Q: What is the target, and where is the site?

A: It is a Staphylococcus protein containing an AraC effector-binding domain. The site spans helices, strands and loops, mixing nonpolar and polar side chains. All structures and effects on binding here come from computation, with nothing measured experimentally.

Q: Here is the target: MNYRVEEKVSFIVSGYIREYASGQEAQENIYRFWLDFNEYNNGQYLMGLKNNQLDGLVGLCIPRQSGAMDYLIGVSVNKAINGCETIELPVTKYIVFDAVGKMPESIHRAMKEIHQQVLPKLDITLKNAPFFELYHSGDTEDDNYVTELWFPIE

And the starting minibinder: MKYTEEEIQKLLKDATEYANIVEEIYKKSIDPSEEEMKKVNETLAKMQENLIILFAIEDQLTEEQKEKYQELVKAINLLQRPFYFIAR

Folding the sequences together gives this model.
């Protein structure tokens, strides 16, 4: 699996947020959030407001105390979007992986490989901080579609 | 609500053991069975119950106990990550 390391300046992401009581609840329900989000053309709206910090829609996983998490679907912006939630991401390094193929199976397969095979072989420490998927424009049903998976590292 | 020192230590110890159980399942199995995943999910739920209590009583924790709590929060977040991702 291909990866790169990128240093990123501080930036903000604005979008719509849902709260989940656990990782399992998130896993079982985030797809429904995406379905609702897509049904009302929210992607077109947000993409029209994005800046150039990240080139696409962001699925942002926000760990909370006690194992809960929030999930935000948004875009990087220069100013908070009125009516949206906004999260500031600090200056940090990221390890970035390409999940290649038809969604959502490509992401599920990539996540298992990253955590079970790739990260254990690297001398890298993940931060307990927000991490995200980056979805570029394009056909998510395409066998060549690439989703980027961004993890903050120490 | 007030917890005794012994109760706090048990919450921390049990959460650590739950994390170890999940880690051992993942270590033994690249592709855990349906039964193994049920055990993982049940164990993570127990771990989370303890972490919810510890967060609610954070002001009762010593600095060492707060550090252990934060390590356990990092652990549950990492143990949950293999199954997080949905995009559609």

What does the first trial, leucine in place of the binder's Tyr84, do?

A: It is predicted to boost binding greatly. In this binder loop, tyrosine lies against the target's Gly23, Met69 and Phe131; leucine keeps Met69 and trades the others for Ala26 and Gln27. The binder's Ala87 and Arg88 also gain contacts, so a smaller nonpolar side chain may help the loop settle. Leu84 is carried forward.

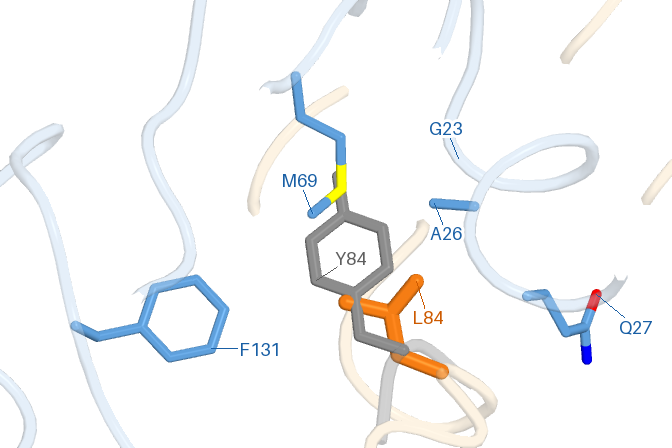
Leucine in place of Tyr84 near Ala26, Gln27 and Met69, with the old side chain gray, the new orange and target residues blue. Dashes in these pictures mark polar contacts in a single prediction; the text follows the consensus of the predictions, so the two can differ.

Q: And histidine in place of Leu84?

A: This is a far poorer predicted binder than the best design so far. Of leucine's target partners only Met69 remains, and the binder's Phe83 loses its backbone hydrogen bond to Gln27. A flat, polar ring probably fits poorly here. Leucine stays.

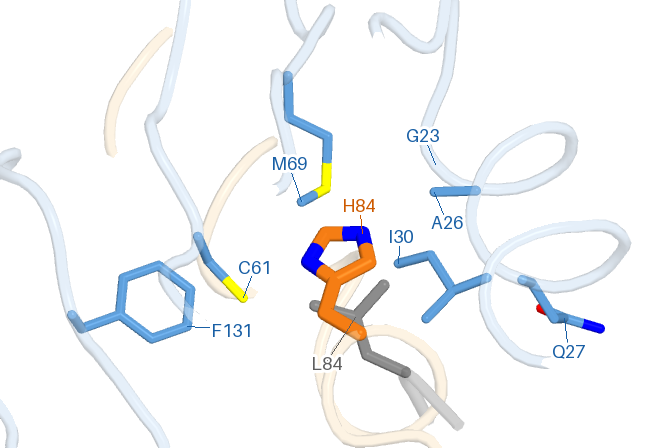
Histidine in place of Leu84, with the target's Ala26, Gln27 and Met69.

Q: What about valine in place of Gln48, with tyrosine in place of Arg88?

A: The pair is predicted to bind much worse and is dropped. Gln48, in the binder's second helix, hydrogen-bonds to the target backbone at Ala21 and Ser66, which valine's side chain cannot do. Arg88 rests against the target's Trp34, Met103 and Tyr135. The variant has no reliable placement, and either change could be responsible.

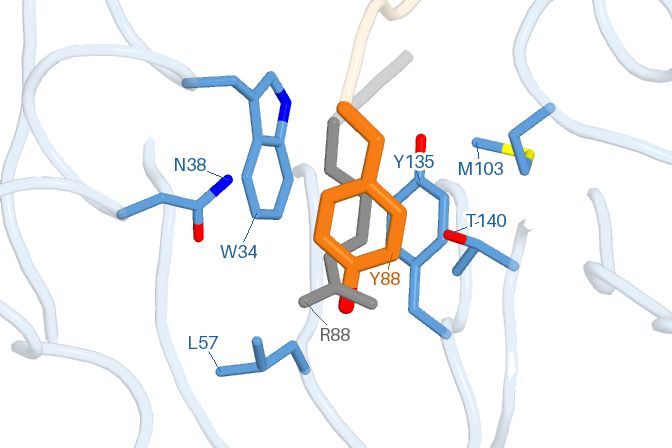
Tyrosine in place of Arg88, with the target's Trp34, Met103 and Tyr135.

Q: Glutamate in place of both Ile30 and Phe55?

A: That is expected to be a stronger binder, and both changes are kept. Ile30, in a loop, only grazes the target, whereas glutamate hydrogen-bonds to its Gln117. In the second helix, Glu55 preserves phenylalanine's contact with the target's Gln65 and adds a hydrogen bond to Ser66. Polar partners plausibly suit glutamate, though the credit cannot be divided.

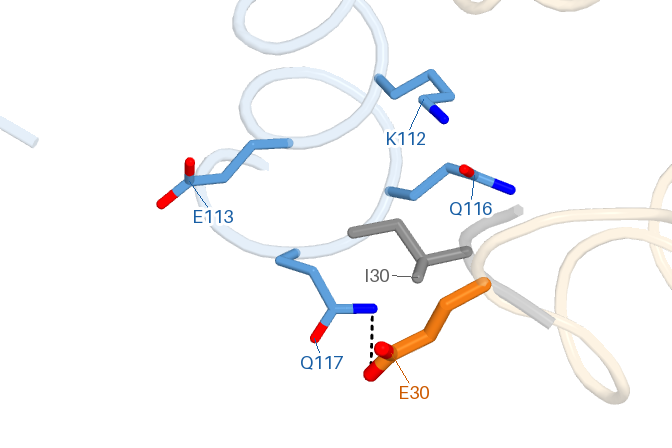
Glutamate in place of Ile30, with the target's Gln116 and Gln117.

Q: Asparagine in place of Arg81, plus isoleucine in place of Ala87?

A: Together they are predicted to diminish binding sharply, so neither stays. From the third helix, Arg81 reaches the target's His115 and Phe131; the shorter asparagine makes no lasting contact. Isoleucine touches the target's Pro104, as alanine does. Lost reach seems the likelier cause, but neither change is tried alone.

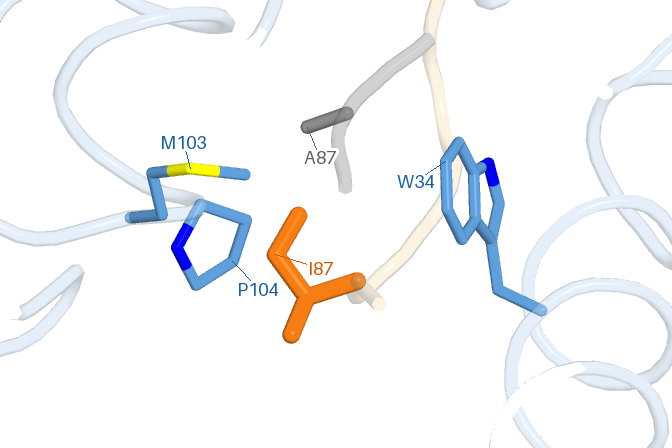
Isoleucine in place of Ala87 near the target's Pro104, with the old binder laid onto the new pose.

Q: How does histidine in place of Asn77 fare?

A: It is a better predicted binder and becomes the best design so far. Both side chains, in the third helix, touch the target's Pro63. Histidine exchanges a hydrogen bond to Asn128 for one to the Arg64 backbone and adds contact with Gly67. Its polar ring may suit this exposed backbone, although the binder's Leu51 and Glu55 lose hydrogen bonds to Ser66.

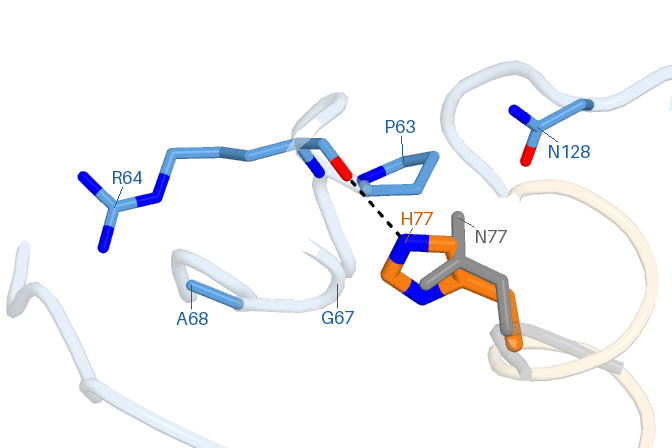
Histidine in place of Asn77, with the target's Pro63, Arg64, Gly67 and Asn128.

Q: Phenylalanine in place of Leu51?

A: Binding is predicted to be worse, so leucine remains. Leucine, in the second helix, just brushes the target's Ser66. Phenylalanine presses against it while the binder's Glu55 loses that contact, so the ring may merely displace a neighbor.

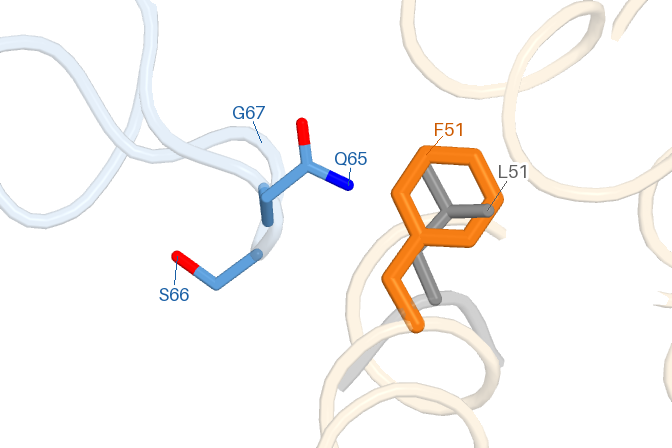
Phenylalanine in place of Leu51, with the target's Gln65 and Ser66.

Q: Arginine in place of Glu30, together with tyrosine in place of Lys74?

A: Expect a much weaker binder; both are discarded. The changes remove Glu30, which hydrogen-bonds to the target's Gln117, and the third helix's Lys74, which bonds to the Leu126 backbone and touches Asn128. With the resulting pose uncertain, new contacts cannot be read.

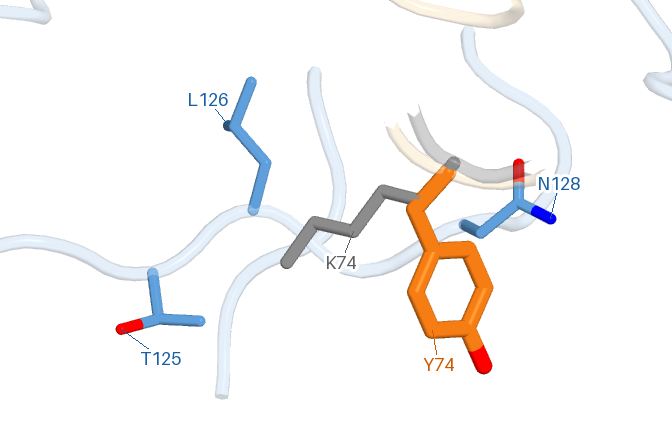
Tyrosine in place of Lys74 near the target's Leu126 and Asn128, with the variant laid onto the earlier design's pose.

Q: Valine in place of Ile76 and arginine in place of His77?

A: This variant is predicted to bind far worse and is set aside. Ile76 scarcely meets the target's Gly67, while His77 supplies packing and a hydrogen bond. That makes losing histidine the likelier cause, but no dependable pose emerges to support this.

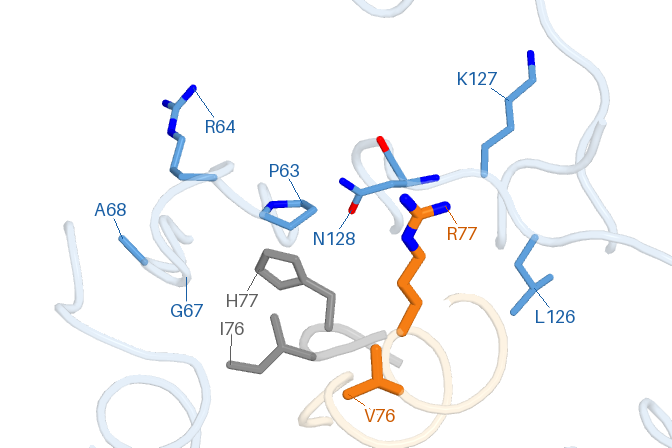
Arginine in place of His77 and valine in place of Ile76, with the target's Pro63, Arg64 and Gly67.

Q: Glycine in place of Glu30, with histidine in place of Asn41?

A: The result is a poorer predicted binder, and neither is kept. Glycine loses the hydrogen bond to the target's Gln117 and only skims Gln116. Histidine, in the second helix, touches the target's Gln24 as asparagine does. The missing bond may explain the decline, though histidine could contribute.

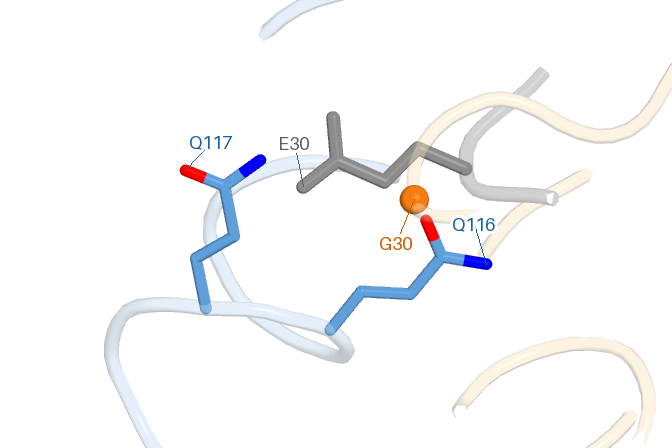
Glycine in place of Glu30, with the target's Gln116 and Gln117.

Q: Aspartate in place of Lys74, and asparagine in place of His77?

A: They are predicted to diminish binding greatly and are dropped. Both new side chains hydrogen-bond to the target's Asn128, but the bonds to its Leu126 and Arg64 backbone disappear. Asparagine already trails histidine here, and aspartate's carboxylate cannot donate a hydrogen bond as lysine does.

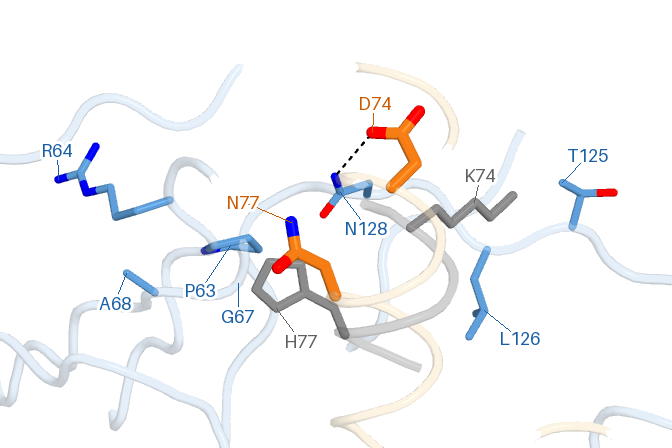
Aspartate in place of Lys74 and asparagine in place of His77, with the target's Arg64, Leu126 and Asn128.

Q: Isoleucine in place of Val73?

A: It is expected to be a far weaker binder, so valine stays. Contact from this third-helix position moves from the target's Gln65 to Ser66, and the binder's Tyr69 loses its bond to the Gln65 backbone. Other hydrogen bonds form, however, so the contacts do not explain so large a decline.

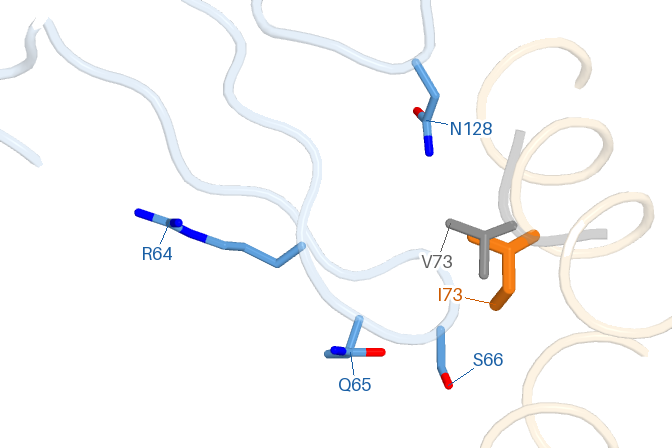
Isoleucine in place of Val73, with the target's Gln65 and Ser66.

Q: Valine in place of Lys74?

A: That change is predicted to diminish binding heavily, and lysine is retained. Valine touches the target's Leu126 and Asn128 but loses the hydrogen bond. The binder shifts, breaking the salt bridge from its Asp31 to the target's Lys112, which suggests that lysine helps hold it in position.

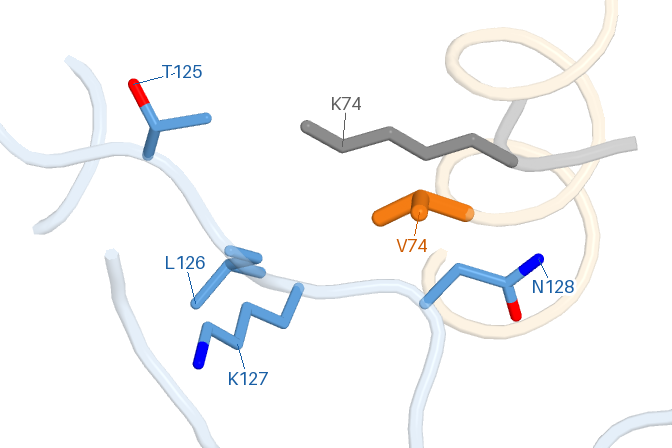
Valine in place of Lys74, with the target's Leu126 and Asn128.

Q: Leucine in place of His77?

A: It makes a much poorer predicted binder, so histidine stays. No trustworthy pose is found, but leucine's side chain cannot reproduce the hydrogen bond to the target's Arg64 backbone. Bulk alone appears insufficient.

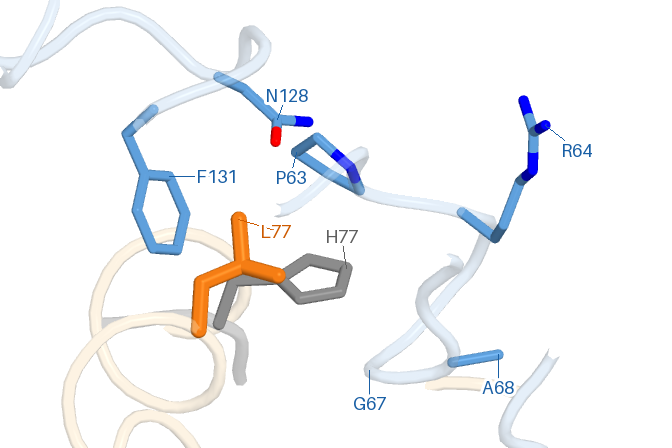
Leucine in place of His77, with the target's Pro63, Arg64 and Gly67.

Q: Leucine in place of Asn41, plus arginine in place of Leu84?

A: The combination is predicted to bind much worse and is not adopted. It removes a polar neighbor of the target's Gln24 and puts a charge where leucine meets Ala26 and Met69. Either could be unfavorable, and the pose is too uncertain to tell.

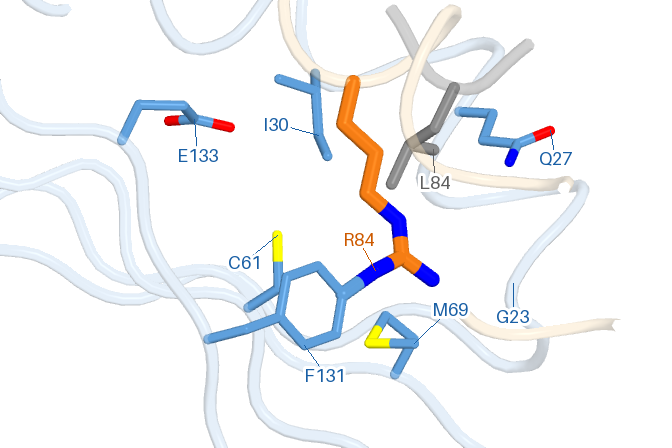
Arginine in place of Leu84, with the target's Gln27, Met69 and Phe131.

Q: Lysine in place of Gln48, with isoleucine in place of Leu51?

A: A far weaker binder is expected, and neither is carried forward. Leu51 hardly touches the target, so losing glutamine's bonds to the Ala21 and Ser66 backbone may matter more. The variant's placement is unclear, leaving that an inference.

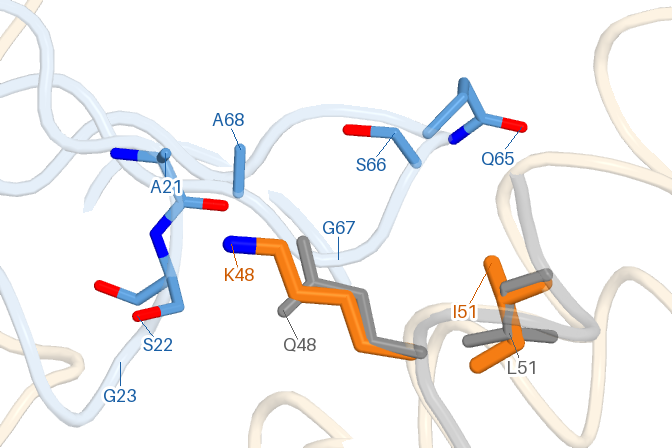
Lysine in place of Gln48 and isoleucine in place of Leu51 near the target's Ala21 and Ser66, with the variant laid onto the earlier design's pose.

Q: Which design is best overall?

A: The one carrying Glu30, Glu55, His77 and Leu84. It is predicted to bind far better than the starting design, with a confidently modelled interface.

Its sequence: MKYTEEEIQKLLKDATEYANIVEEIYKKSEDPSEEEMKKVNETLAKMQENLIILEAIEDQLTEEQKEKYQELVKAIHLLQRPFLFIAR

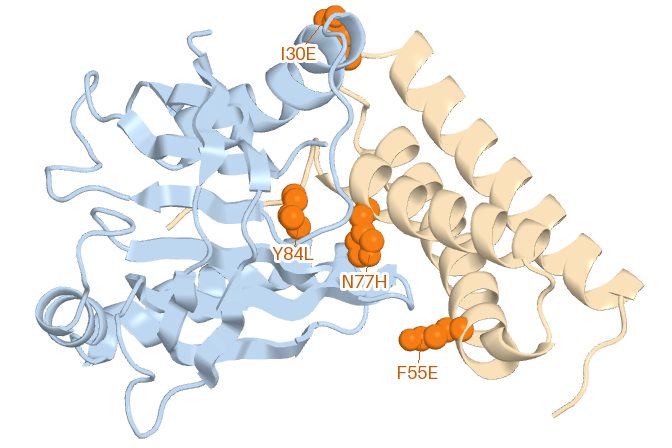
The final complex, with the target pale blue, the binder pale orange and side chains that differ from the start as orange spheres.

Q: What does this target want from a binder?

A: The predictions favor a compact nonpolar side chain at binder position 84, against the target's Ala26, Gln27 and Met69. The binder's Phe85 through Arg88 extend that packing. They also favor side chains that hydrogen-bond to target backbone: histidine at 77, lysine at 74 and, less certainly, glutamine at 48. Glutamates at 30 and 55 and a long arginine at 81 are supported only by paired changes. The predictions argue against tyrosine or histidine at 84, nonpolar replacements at 74 or 77, and extra bulk at 51 or 73.